Engineer: The target is the septum site-determining protein MinD from Thermoanaerobacter.

Target sequence: MRTVYWSAGETAYKTLLAIKEAEKTNSILVDFKEFFPSIHKYFGIDYVPKTELLEFIKRGKTDIELFLSVRKKVRLFTGFNIEDSLKFNTEDMMKIIEMLGPDAVFDTNGGIFFSSTYAALKNADKIYVVMEPFELSYYTTSEYIRFLIQQWDIPADIMIGVVIGKGDVDAAAAVTGLKRVIRERI

Starting minibinder sequence: MSEEEFEAVVAHIVDVVKGELPPRYIDVLRESLREQYDDSGGEASLEDVVRVQEGVAARLVRDMN

Predicted starting complex, target first:
């Protein structure tokens, strides 16, 4: 199953939830926060450059294992710093997702301005829509969800709202129109 | 960041939304990013560029609803 963690704005909570899910499901953990990959720092390991990955894609190779790091039984794709990000387009991101296989958890930039975020959302089996614990976050999220559904044809049925901590789950569900909203403690 | 790096970053950001947005919003994004970069005297960081983009995205998403 491909699980995607997304938010309208930047939030560290999304990243922590993605780490937890990958550990629980024994999935590849994928850092798709372009320009600012951070999960390798959480594990205290080095970023892995993606220069050779572009060559792999061009030659039709499928072995992604050379670009995964292992720590604490988690297999991590360390993502794309600015130098690497600028070399990959949306089509390349689609191919990378294919190479990563069917069992992956994606952390994303969120929002709508990164090709990796778009590619992850389009290939997701489940999307966790992470919101901060206040009403402005719910209203902002509702506007972005409408964009994802109407402009990017992302199925609403695969979206699950996530409210952090003391947030009002019922208010989030009412504002966003999501059929399911859960609470997560971090 | 250098002028060359800035233009590559802008092109990358615009590429994913190209065809999904009305041209005027793409123009607003480009103008906002250029203004910040010029105002900084070319000193704008990558984080600064991304912050401007996030503000434009919020406005865009609101306007399209």

Analyst: All structures and binding outcomes here are computed predictions, not measurements.

Engineer: What does p.Ile13Phe/p.Gln53Trp/p.Asn65Asp do to the binder?

Analyst: Predicted binding is much weaker. In the parent sequence, Ile13 and Gln53 rest against target Phe113, while Asn65 meets target Arg146 and hydrogen-bonds to the Glu143 backbone. The mutant has no reliable placement. Two new aromatic rings might crowd Phe113, but no single mutation can be blamed.

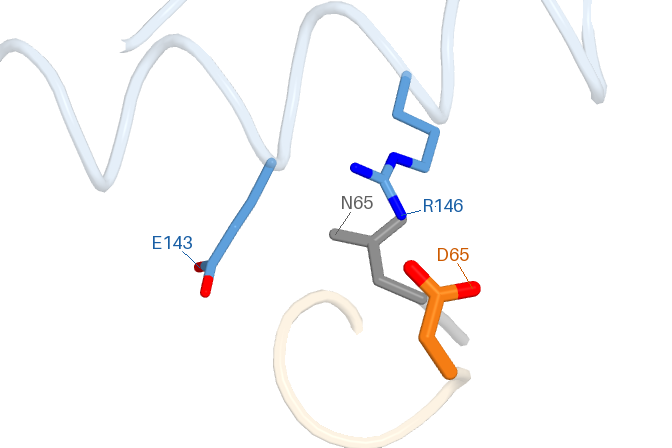
The p.Asn65Asp mutation is overlaid on the parent pose, with the old side chain gray, the new one orange, and target Glu143 and Arg146 blue. Only one of the repeated predictions is pictured each time, with dashes for its possible hydrogen bonds; only those that persist from model to model count as bonds in the text.

Engineer: What about p.Glu54Ala?

Analyst: It weakens predicted binding. Binder Glu54 only grazes target Glu10 and Tyr144, yet with alanine the binding pose becomes uncertain. Such faint contacts do not explain the loss.

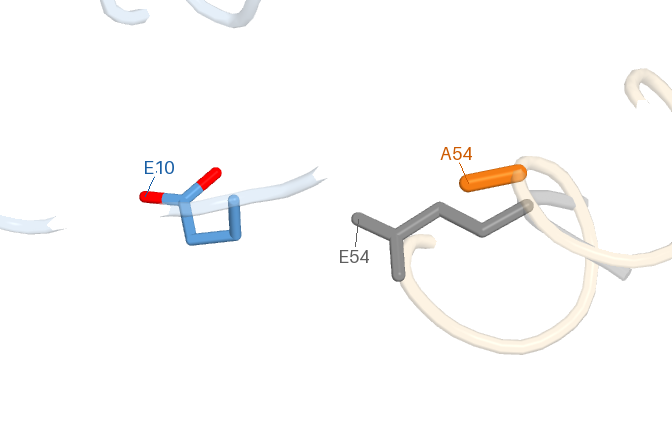
The p.Glu54Ala mutation is shown with target Glu10.

Engineer: How does p.Gly19Arg/p.Glu47Arg fare?

Analyst: Predicted binding is stronger, and this becomes the parent sequence. In helix 1, Arg19 reaches target Thr90, where glycine had no lasting contact. In helix 3, Arg47 keeps the contact with target Phe36, and its reversed charge allows a salt bridge to target Glu10. Binder His12 and Asp15 also gain hydrogen bonds to the target's Ser85 backbone and Thr90, respectively. Either arginine, or both, could account for the gain.

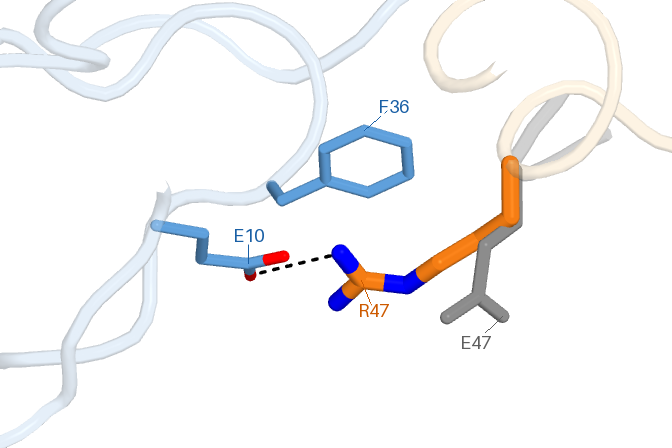
The p.Glu47Arg mutation appears with target Glu10 and Phe36.

Engineer: And p.Leu21Gln/p.Glu54Asp on that background?

Analyst: The pair gives much weaker predicted binding, with no dependable pose. Leu21, in a binder loop, had lain against target Phe147, and Glu54 near the like-charged target Glu10. Polar glutamine probably suits an aromatic surface poorly, though the two effects are mixed here.

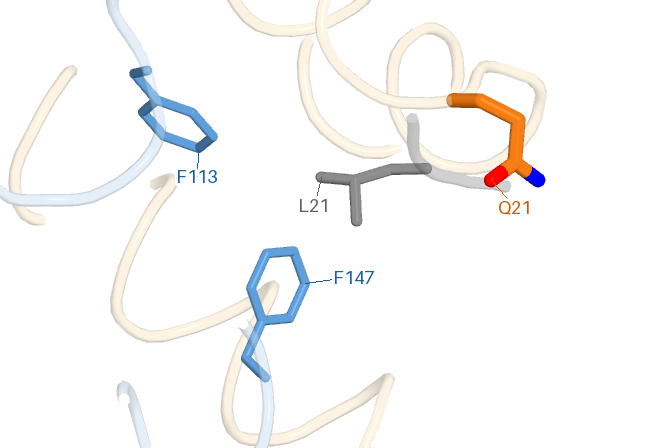
The p.Leu21Gln mutation is overlaid on the parent pose beside target Phe113 and Phe147.

Engineer: What does p.Glu54Asp do alone?

Analyst: Predicted binding is weaker. The shorter acid no longer sits close to target Glu10 and just brushes Tyr144, while binder Arg62 gains a salt bridge to target Glu143. These changes leave the loss unexplained. The larger drop in the double mutant does suggest that p.Leu21Gln carries its own cost.

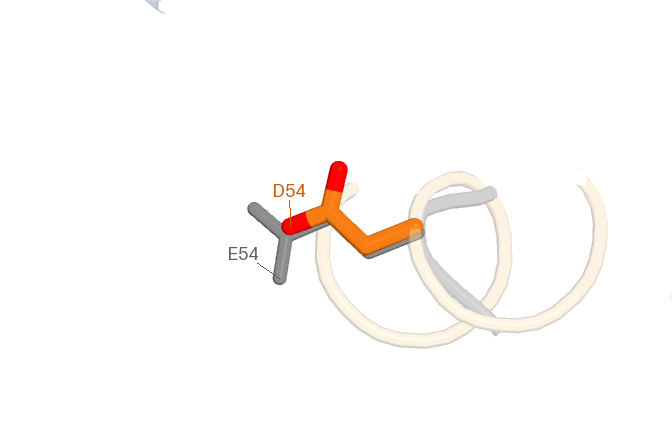
The p.Glu54Asp mutation is shown with no target residue near enough to draw.

Engineer: What happens with p.Gln53Ala?

Analyst: Predicted binding becomes much stronger, so alanine joins the parent sequence. Gln53 in helix 3 touched target Phe113 and Phe114, whereas alanine touches only Phe113. Binder Ala8, Val17 and Glu20 gain contacts with target Leu86, Ile112 and Phe147, respectively, although the recently gained His12 and Asp15 hydrogen bonds disappear. A small nonpolar side chain plausibly lets the helices settle better around Phe113.

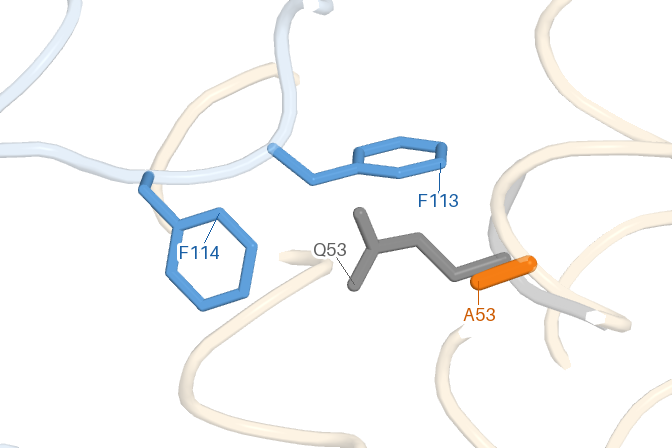
The p.Gln53Ala mutation is drawn with target Phe113 and Phe114.

Engineer: And p.Ile13Phe/p.Asp15Glu/p.Glu20Gly?

Analyst: This mutant has stronger predicted binding, and all three mutations carry forward. In helix 1, Phe13 spans target Phe35, Phe113 and Phe114, where isoleucine met only Phe113. Glu15 hydrogen-bonds to target Thr90, which the shorter aspartate no longer held. Gly20 largely gives up the loop glutamate's contacts with target Phe147, Gln151 and Trp152, and binder Arg19 settles against target Thr90 and Tyr118. Fuller aromatic packing, longer reach and removing a charge from a greasy patch may each help, but none is isolated.

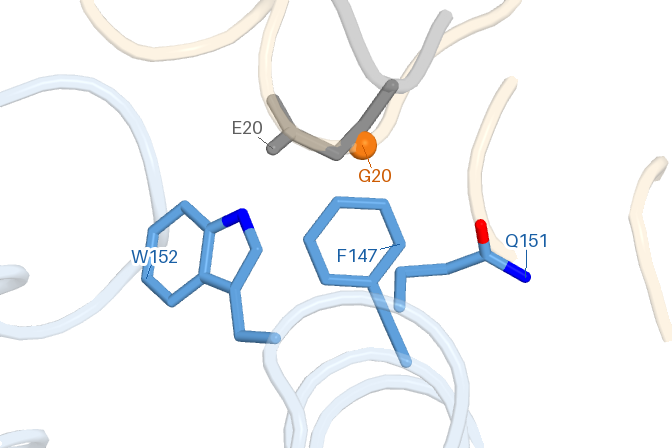
The p.Glu20Gly mutation appears with target Phe147, Gln151 and Trp152.

Engineer: What comes of p.Glu54Asn?

Analyst: Predicted binding is about the same, so Glu54 stays. Both side chains skim target Phe113 and Tyr144, and asparagine also skims Glu10. The negative charge seems dispensable, but the contacts do not show why asparagine is tolerated when alanine and aspartate, in earlier parents, are not.

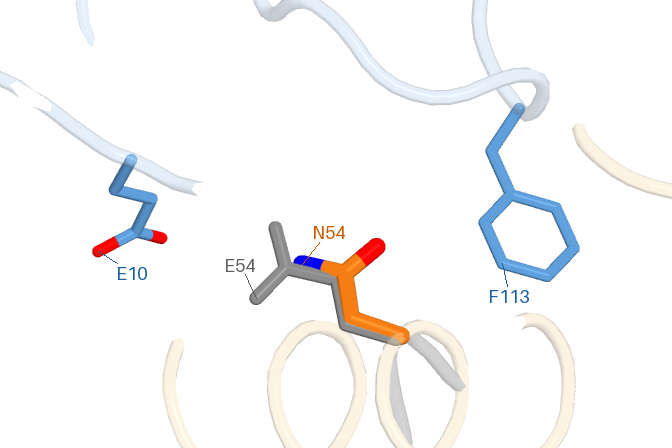
The p.Glu54Asn mutation is shown with target Glu10 and Phe113.

Engineer: How about p.Leu29Val/p.Ala53Gln?

Analyst: Together they weaken predicted binding. Position 29 in helix 2 and position 53 both still touch target Phe113. However, binder Val17 loses target Ile112, and Val16 trades target Trp152 for Tyr118. This fits a preference for a small residue at 53, though shortening Leu29 may contribute.

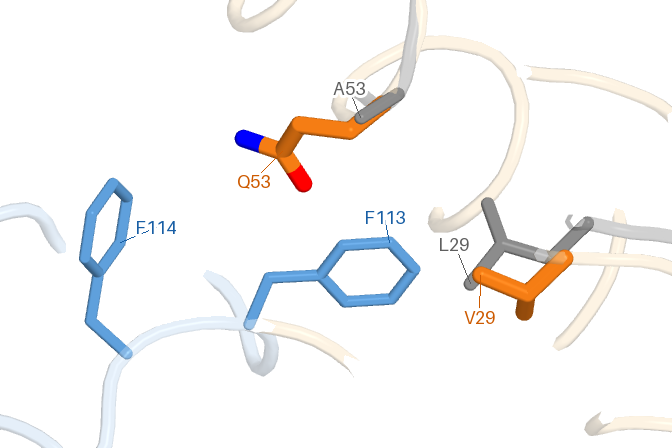
The p.Leu29Val/p.Ala53Gln mutations are drawn with target Phe113 and Phe114.

Engineer: What does p.Glu5Leu/p.Ala58Leu give?

Analyst: Predicted binding hardly moves, and neither is kept. Leu5 in helix 1 meets target Ile82 as glutamate did. In helix 3, Leu58 lies against target Thr140 and Tyr144, replacing Ala58's backbone hydrogen bond to Tyr144. That may be an even exchange.

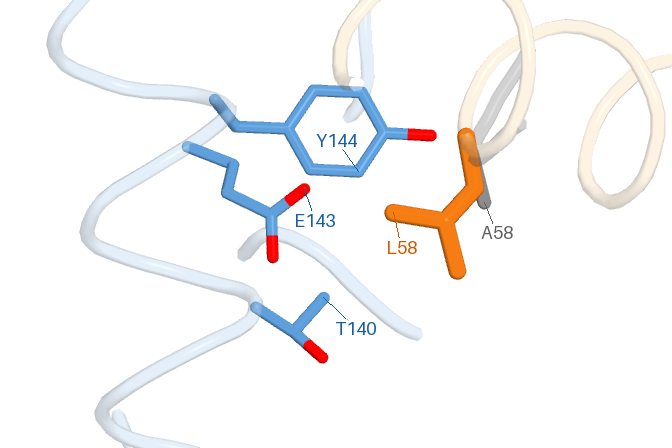
The p.Ala58Leu mutation appears with target Thr140, Glu143 and Tyr144.

Engineer: And p.Ala8Arg?

Analyst: Predicted binding is essentially unchanged, so Ala8 remains. Either residue at this helix 1 position leans on target Leu86, and arginine's charge finds no new partner.

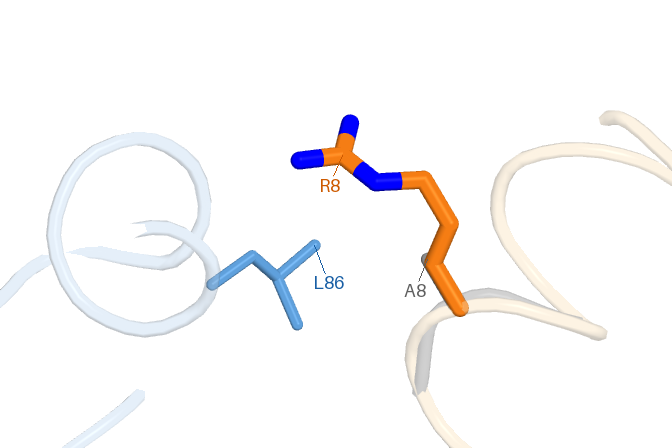
The p.Ala8Arg mutation is shown with target Leu86.

Engineer: How does p.Phe13Tyr/p.Leu21Val compare?

Analyst: Its predicted binding is weaker. Tyr13 retains target Phe35, Phe113 and Phe114, and Val21 retains target Phe147. Binder Val16 and Val17 lose target Trp152 and Ile112, respectively. Meanwhile, binder Val56 and Leu60 pick up target Phe113 and Phe147, and Arg19 gains a backbone hydrogen bond to target Trp152. A hydroxyl among nonpolar rings or a shorter loop side chain could disturb the fit.

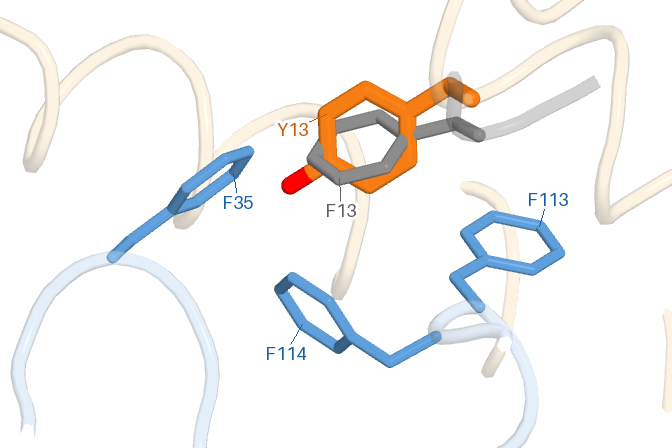
The p.Phe13Tyr mutation is drawn with target Phe35, Phe113 and Phe114.

Engineer: What about p.Val61Ile?

Analyst: Predicted binding stays about level, and Val61 is retained. Isoleucine preserves this helix 3 position's contacts with target Glu143, Tyr144 and Phe147 and adds Ile112. The extra carbon apparently fits without adding much.

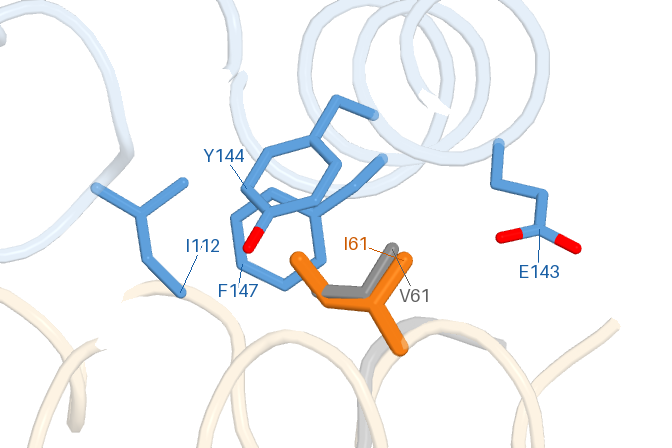
The p.Val61Ile mutation appears with target Ile112, Glu143, Tyr144 and Phe147.

Engineer: What follows from p.Ala53Ile/p.Ala57Ile?

Analyst: Predicted binding is far weaker. Ile53 still meets target Phe113, but position 57 shifts from target Ile112 and Phe113 to Ile112 and Phe147. Binder His12 and Leu46 lose target Phe35, and Leu29 loses target Phe113. Helix 3 gains other contacts, including a hydrogen bond from Glu54 to target Tyr144, but the branched side chains probably wedge the rest of the binder out of position.

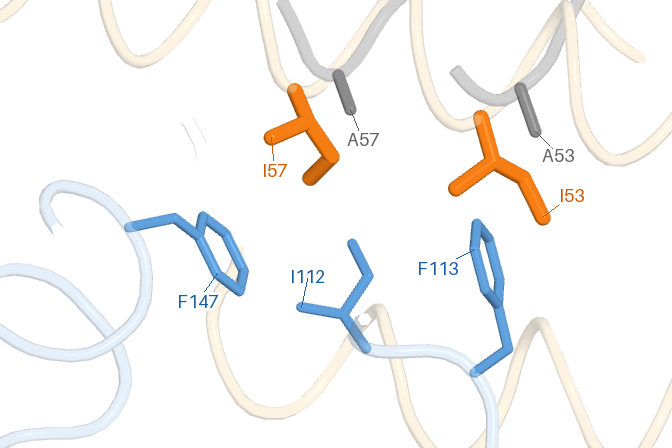
The p.Ala53Ile/p.Ala57Ile mutations are shown with target Ile112, Phe113 and Phe147, with the parent overlaid on the mutant pose.

Engineer: And p.Leu21Phe?

Analyst: It leaves predicted binding much the same, so Leu21 stays. The ring keeps target Phe147 and also reaches Ile112. This loop position seems to accept either large hydrophobic residue.

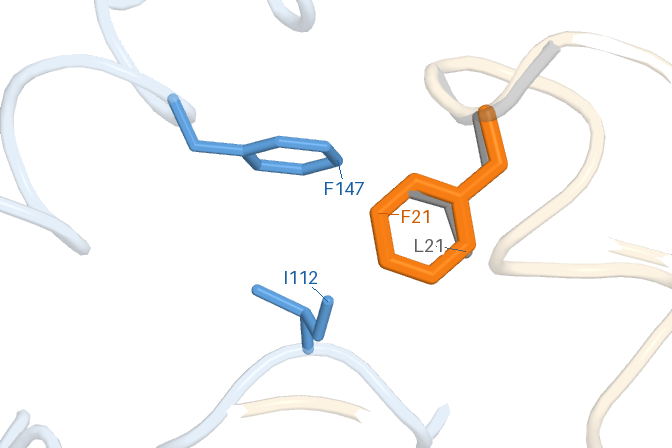
The p.Leu21Phe mutation is drawn with target Ile112 and Phe147.

Engineer: How does p.Arg47Lys/p.Val50Met do?

Analyst: Predicted binding is similar, and the parent sequence stands. Lys47 preserves the positive charge and the contact with target Phe36. Met50 keeps valine's contacts with target Phe35 and Phe36 and extends to Phe114, without evident net benefit.

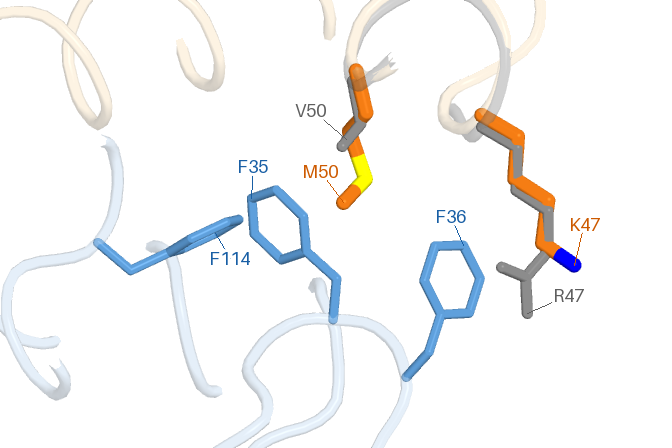
The p.Arg47Lys/p.Val50Met mutations appear with target Phe35, Phe36 and Phe114.

Engineer: What about p.Val9Asp/p.Val61Arg/p.Arg62Glu?

Analyst: Predicted binding is much weaker, and no trustworthy pose emerges. In the parent sequence, Val9 covers target Phe35, Val61 sits against target Glu143, Tyr144 and Phe147, and Arg62 forms a salt bridge with that glutamate. Charging two hydrophobic positions and setting acid against acid could all hurt, but their shares cannot be separated.

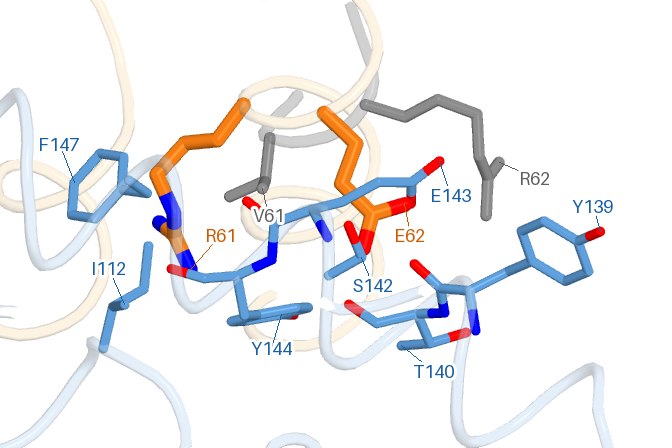
The p.Val61Arg/p.Arg62Glu mutations are overlaid on the parent pose near target residues including Glu143, Tyr144 and Phe147.

Engineer: Which design is best overall?

Analyst: It carries p.Ile13Phe/p.Asp15Glu/p.Gly19Arg/p.Glu20Gly/p.Glu47Arg/p.Gln53Ala. Its predicted binding is much stronger than the starting design's, and its interface is modelled with confidence.

Final sequence: MSEEEFEAVVAHFVEVVKRGLPPRYIDVLRESLREQYDDSGGEASLRDVVRVAEGVAARLVRDMN

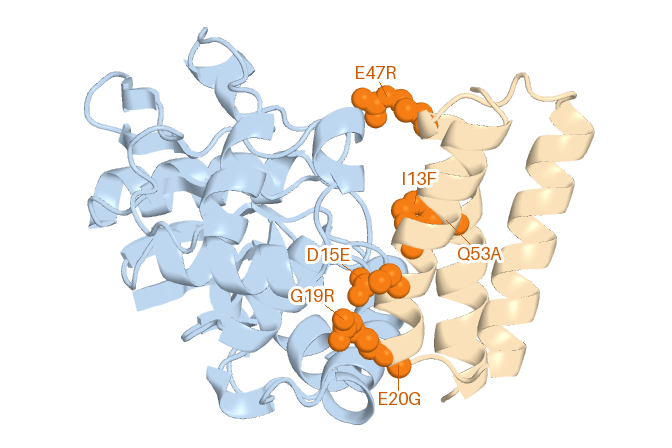
The final complex shows the target in pale blue and the binder in pale orange, with side chains that differ from the start as orange spheres.

Engineer: What does this target want from a binder?

Analyst: The predictions favor close hydrophobic cover of its aromatic surface. Binder Val9, Leu46 and Val50 cover the target's Phe35 and Phe36 patch. Binder Val16, Val17 and Leu29 surround target Phe113, with Phe13 bridging the two patches. Against target Phe147, they favor leucine or phenylalanine at binder position 21 and valine or isoleucine at 61, alongside Met64. Small residues suit 53 and 57, with the clearest evidence for Ala53.

Polar contacts complete the favored interface: binder His12 with target Glu34, Glu15 and Arg19 with target Thr90, and Arg62 with target Glu143. The predictions disfavor alanine or aspartate at 54. Combined mutants also argue against bulk at 53 and 57, glutamine at 21, and charges at 9 and 61. Extra contacts alone do not ensure stronger predicted binding.